The target is a tyrosine-type recombinase/integrase from Lactobacillus delbrueckii: MPKYVKSGKVNRKSPKSYFEAAQVKEILDQIDQTTQAGKRDYALLVLLFTCGLRTIEASRAKVKDITILGASRVLLVQGKGKADASDYVPLPDHVYTVLTDYLTTRGIDAKDIPACTEPLFTSTSNRSKGQTLSTRSISKICKTRFIKAGFNDPKWTAHSTRHTAGILSLELGHSQRDTQLMLRHASGDTTNIYLHQIGKLGNSATADISKAIFD

The starting design is a 92-residue minibinder: MSEEEENELDEELDLRADAWFPKIAKRFAKEGIFLLDLDLTKDDLKFVVVAPSGEISLYRIRFDPNNHNVDEYIEQMLAFYRKVQEEERRRQ

The site combines basic, polar and nonpolar surfaces. The binder's first helix lies along target Arg54, Ile56 and Arg136, its first strand crosses the target helices bearing His163 and Gln180, and its third strand pairs with the backbone of a target loop at Arg12 and Ser14. All structures and binding outcomes here come from computation, not measurement. Each step is compared with the baseline, the best design so far.

The first step is Glu11 to Met on the binder, and predicted binding is flat against the baseline. Glu11, in the first helix, rests against target Ile56, whereas methionine finds no lasting partner. Binder Asp14 gains a salt bridge to target Lys80, which may offset the loss. The starting design stays the baseline.

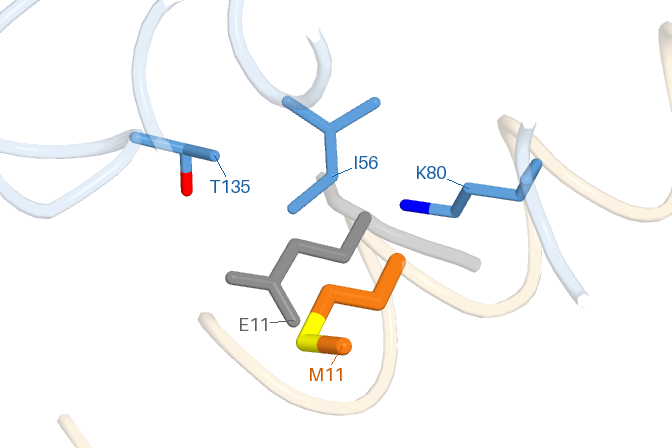
Binder Glu11 to Met, with the old side chain in gray, the new one in orange, and target Ile56, Lys80 and Thr135 in blue. Each close-up shows one of several predicted models, with close polar atoms joined by dashes; the text follows the consensus of the predictions, so the two can differ.

Next comes Phe34 to Arg, whose predicted effect on affinity is detrimental. In the binder's first strand, the phenylalanine ring lies against target Gln176 and Gln180. The variant cannot be placed reliably on the target, so its contacts are unknown. A flexible, charged side chain may be a poor substitute for that flat ring, and Phe34 stays.

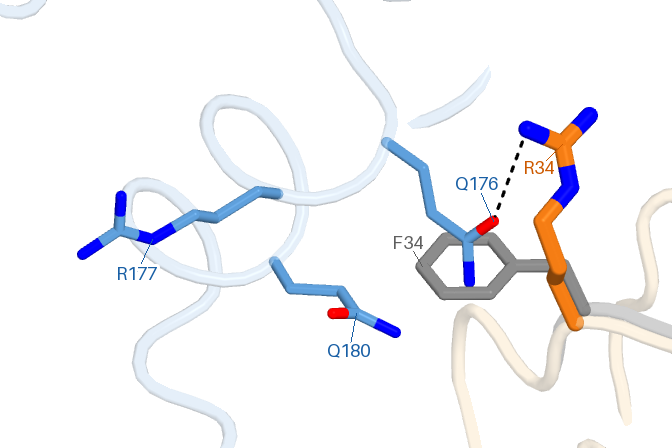
Binder Phe34 to Arg, with target Gln176, Arg177 and Gln180.

For Leu58 to Met, the prediction is an improvement. This third-strand residue keeps its backbone hydrogen bond to target Ser14. Leucine touches target Ser14 and Ser17, while methionine reaches Lys16, Ser17, Tyr18 and His163. The longer side chain probably fills the space between loop and helix more fully. Elsewhere, binder Asn7 gains a hydrogen bond to target Arg136, and binder Leu35 loses one to target Gln180. Met58 joins the baseline.

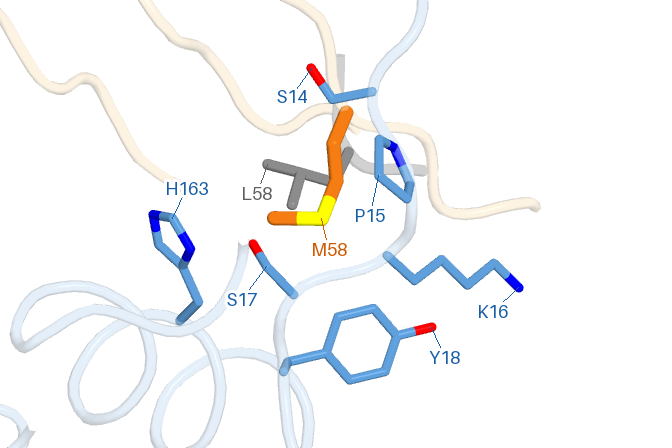
Binder Leu58 to Met, with target Ser14 through Tyr18 and His163.

Relative to that baseline, Asp44 to Gly together with Tyr59 to Ala is predicted to make a poorer binder. Position 44, in the second strand, has no stable target contact with either side chain. Tyr59, in the third, leans on target Lys13, a contact that alanine loses. The binder shifts, and its Asn7 and Asp10 lose polar links to target Arg136. Both the missing ring and glycine's flexibility within a strand could contribute, and neither replacement is kept.

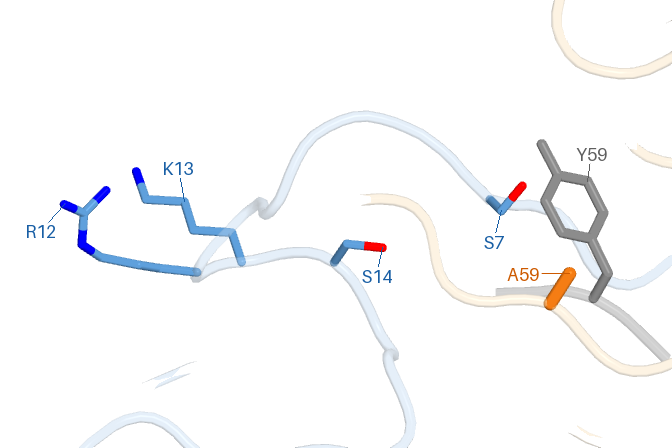
Binder Tyr59 to Ala, with target Ser7, Arg12, Lys13 and Ser14.

The Asp43 to His variant's affinity is estimated to be close to the baseline's. Asp43 sits in a binder loop without a regular target partner, and histidine only grazes target Gly8, suggesting a peripheral position. Binder Asn7 and Asp10 lose their links to target Arg136 here too, at no evident cost. Asp43 is retained.

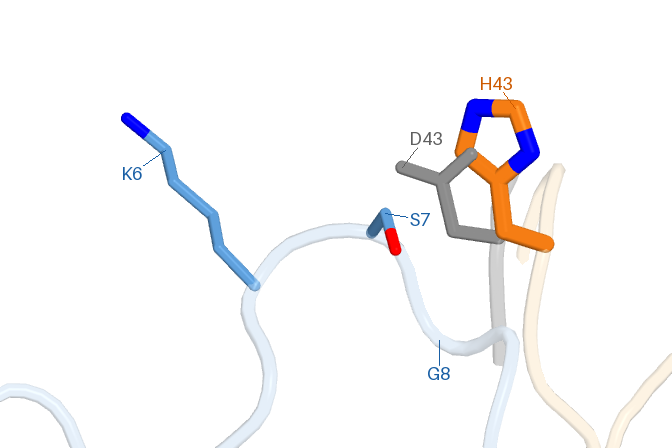
Binder Asp43 to His, with target Lys6, Ser7 and Gly8.

Phe21 to Thr, combined with Phe34 to Leu, is expected to leave the binder less sticky toward the target. Threonine preserves the first helix's contact with target His185. Leucine still meets target Gln176 and Gln180 and adds Leu170. However, binder Asp18 now lies near the like charge of target Glu57. That repulsion, or the loss of either aromatic surface, might explain the result. The baseline keeps both phenylalanines.

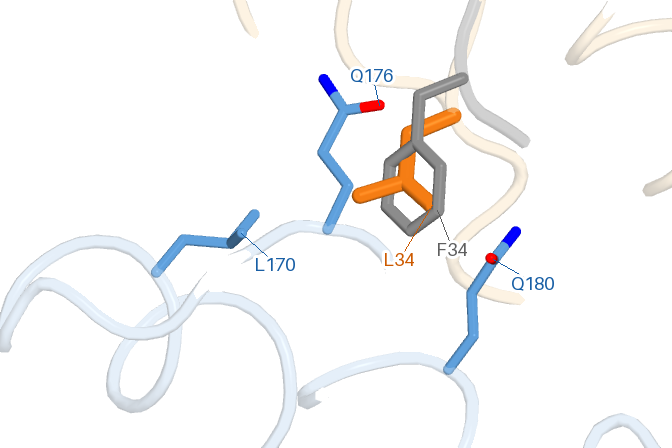
Binder Phe34 to Leu, with target Leu170, Gln176 and Gln180.

With Phe34 to Trp and Ile61 to Tyr on the binder, predicted binding is down. Tryptophan hydrogen-bonds to target Gln176 and reaches Leu170 but leaves Gln180. Tyrosine, in the third strand, touches target Asn11 as isoleucine does. Packing disappears between binder Asn7 and target Arg136, and between binder Arg60 and target Arg12. The larger rings may disturb the fit, though neither can be singled out, and both are dropped.

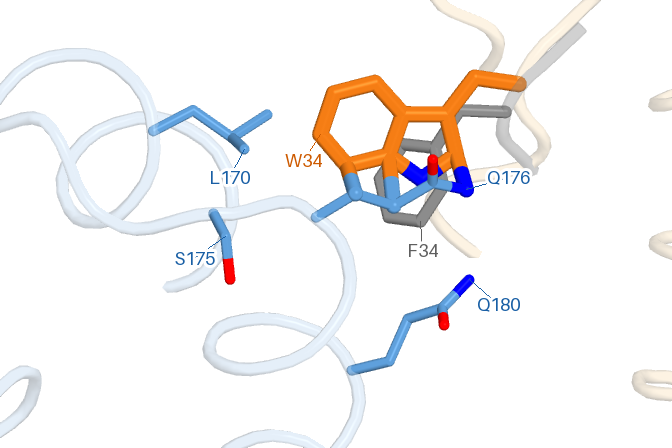
Binder Phe34 to Trp, with target Leu170, Ser175, Gln176 and Gln180.

Glu11 to Met returns, now alongside Met58, and no real effect on affinity is expected. This time methionine keeps the contact with target Ile56 and adds target Arg60. Binder Glu3 and Asp10 gain hydrogen bonds to target Ser134 and Thr135, while binder Asn7 and Asp10 let go of target Arg136. The helix seems to trade comparable contacts, and Glu11 stays.

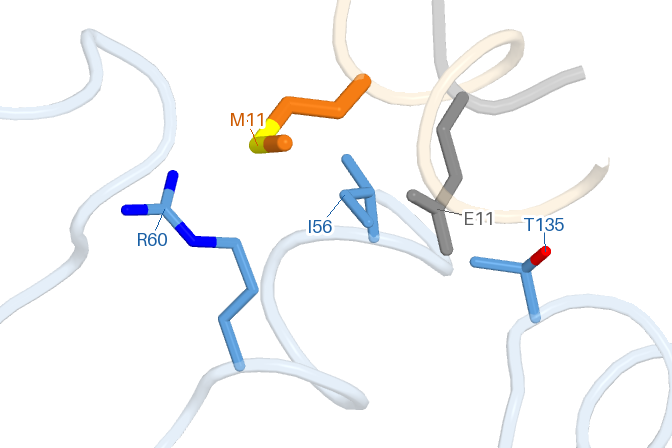
Binder Glu11 to Met, with target Ile56, Arg60 and Thr135.

Arg62 to Ala amounts to a predicted improvement. In the third strand, arginine lies against target Lys9 while its backbone hydrogen-bonds to target Asn11. Alanine keeps only the backbone bond. Removing a positive charge beside a lysine-rich loop plausibly eases repulsion, showing how a contact can be a liability. Binder Asp14 also gains packing with target Ile56, and binder Asp39 a hydrogen bond to target His163. Ala62 is carried forward.

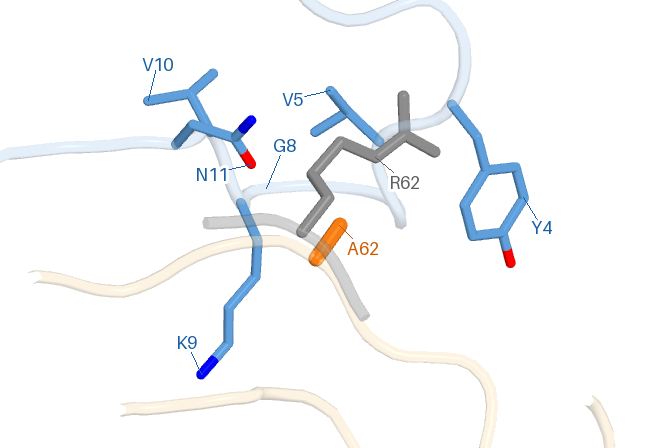
Binder Arg62 to Ala, with target Gly8, Lys9, Val10 and Asn11.

Against the updated baseline, Glu55 to Arg is predicted to give a poorer binder. This third-strand glutamate forms a salt bridge with target Lys13. Arginine has no consistent partner, and binder Val84 also loses touch with that lysine. Reversing the charge probably costs more than a new salt bridge from binder Glu3 to target Arg136 returns. Glu55 remains.

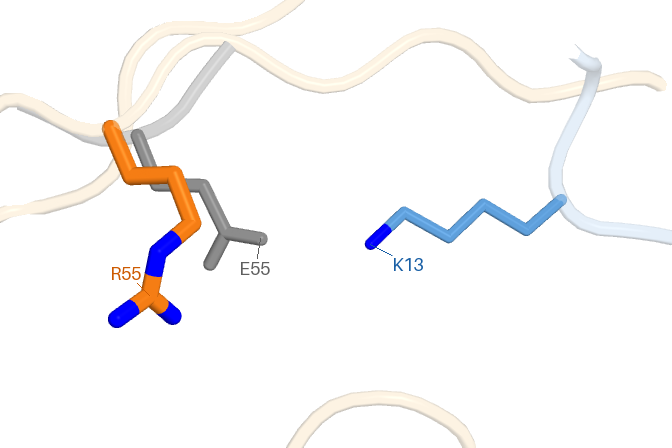
Binder Glu55 to Arg, with target Lys13.

The Asp18 to Met variant's affinity is estimated to be higher than the baseline's. Aspartate, in the first helix, makes a salt bridge with target Arg54. Methionine gives up that bridge but still lies against Arg54 and extends to target Gly79 and Lys80, while binder Ala19 also meets Lys80. Arginine and lysine have long hydrocarbon stems, and covering them may be worth more here than pairing charges. Met18 enters the baseline.

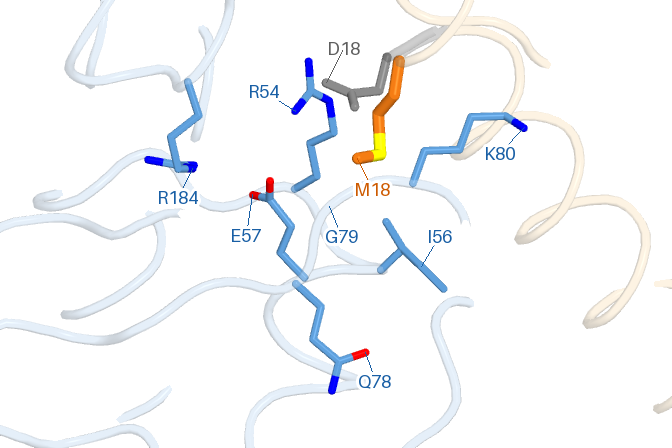
Binder Asp18 to Met, with target Arg54, Glu57, Gly79 and Lys80.

Glu6 to Leu and Asp14 to Glu together render the binder stickier in the prediction. Both sit in the first helix. Leucine stays against target Arg136, without glutamate's salt bridge. Glu14 keeps aspartate's hydrogen bond to target Thr55 and its packing with Ile56, and adds a hydrogen bond to the Ile56 backbone, probably through its extra reach. Their contributions cannot be separated, and both are kept.

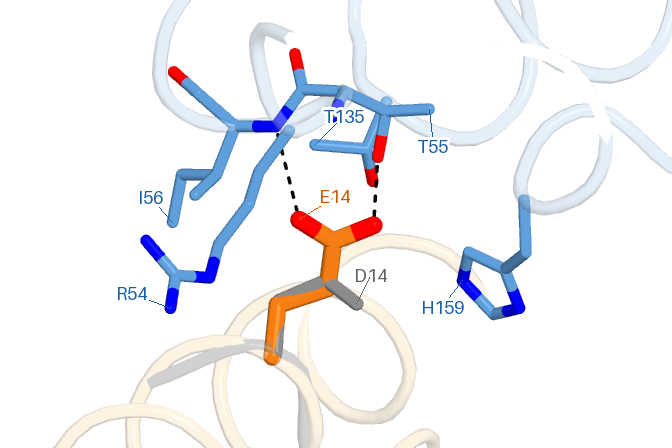
Binder Asp14 to Glu, with target Arg54, Thr55, Ile56 and His159.

With Asn7 to Gln and Phe80 to Trp, computed binding is down against the baseline. In the first helix, Asn7 touches target Arg136, and glutamine adds contact with Ser134 and hydrogen bonds to Thr135 and the Arg136 backbone. In the second helix, tryptophan retains packing with target Asn11 and Arg12 and adds a hydrogen bond to the Arg12 backbone. These gains do not explain the decline, and the pair is set aside.

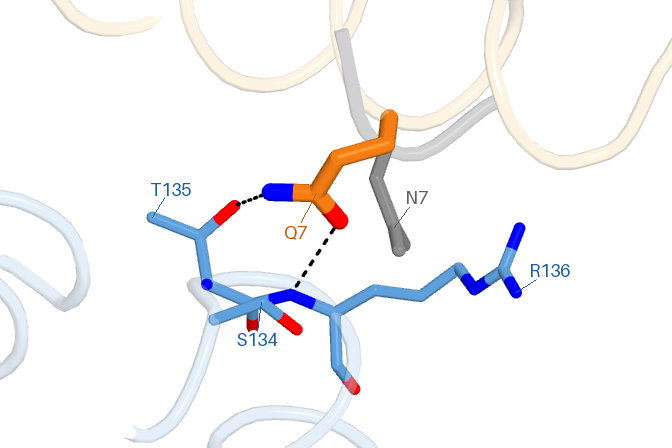
Binder Asn7 to Gln, with target Ser134, Thr135 and Arg136.

The predicted effect of Leu36 to Lys on affinity is severely detrimental. This first-strand leucine nestles against target Gly166, Ile167 and Leu183, with a backbone hydrogen bond to His185. No trustworthy arrangement of the complex emerges for the variant. The likely difficulty is burying a charge against a nonpolar patch, away from water. Leu36 stays.

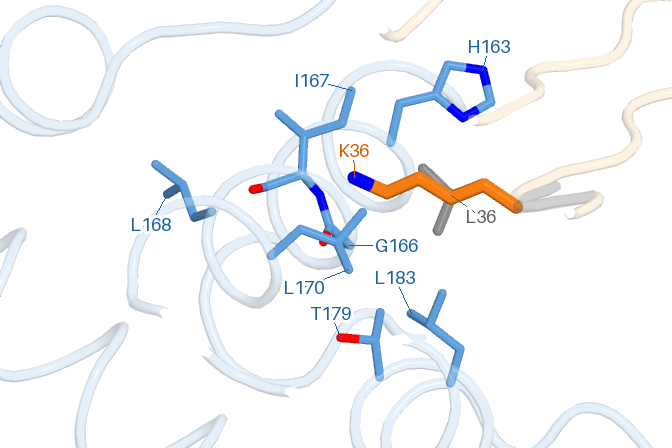
Binder Leu36 to Lys, overlaid on the earlier design's pose, with target Gly166, Ile167 and Leu183.

For Phe21 to Glu with Met58 to Phe, the computed verdict is an improvement. Binder position 21 exchanges its contact with target His185 for salt bridges to Arg54 and Arg162 and packing against Arg184. Phe58 keeps methionine's backbone bond and packing partners, and also presses on target Ser14 and Ile167. Charge pairing and fuller packing are both plausible contributors, though neither is tested alone. Both replacements are adopted.

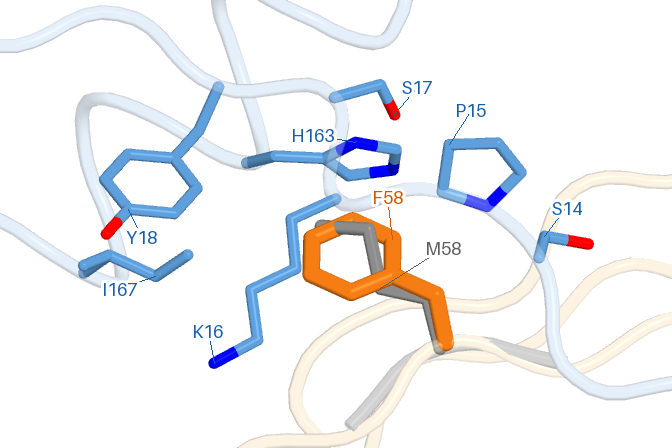
Binder Met58 to Phe, with target Ser14 through Tyr18, His163 and Ile167.

The best design overall carries Leu6, Glu14, Met18, Glu21, Phe58 and Ala62. Its interface is modelled with confidence, and its predicted binding is far better than that of the start.

Its sequence is: MSEEELNELDEELELRAMAWEPKIAKRFAKEGIFLLDLDLTKDDLKFVVVAPSGEISFYRIAFDPNNHNVDEYIEQMLAFYRKVQEEERRRQ

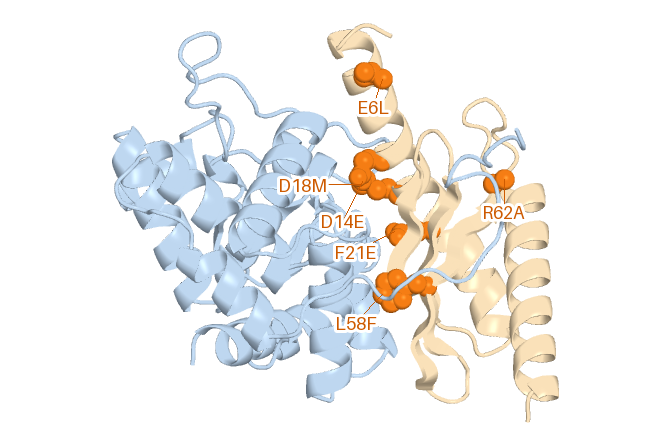
The whole final complex, with the target in pale blue, the binder in pale orange, and side chains that differ from the start as orange spheres.

The predictions favor a binder that meets this target's basic residues with well-placed acids. In the best design, binder Glu14, Glu21 and Asp37 gather around target Arg54, with the latter two also reaching Arg162. Binder Glu3 and Asp10 pair with target Arg136, and binder Glu55 and Glu88 with target Lys13. Nonpolar side chains complete the fit: binder Met18 along target Arg54 and Lys80, Phe34 on target Gln176 and Gln180, Leu36 against target Gly166 and Leu183, and methionine or phenylalanine at binder position 58, between target Tyr18 and His163.

The favored designs also preserve the third strand's backbone pairing with the target loop and have a small, neutral residue at binder position 62. The predictions argue against positive charges at binder positions 34, 55, 62 and especially 36, and against assuming that added bulk or extra hydrogen bonds will by themselves improve a design.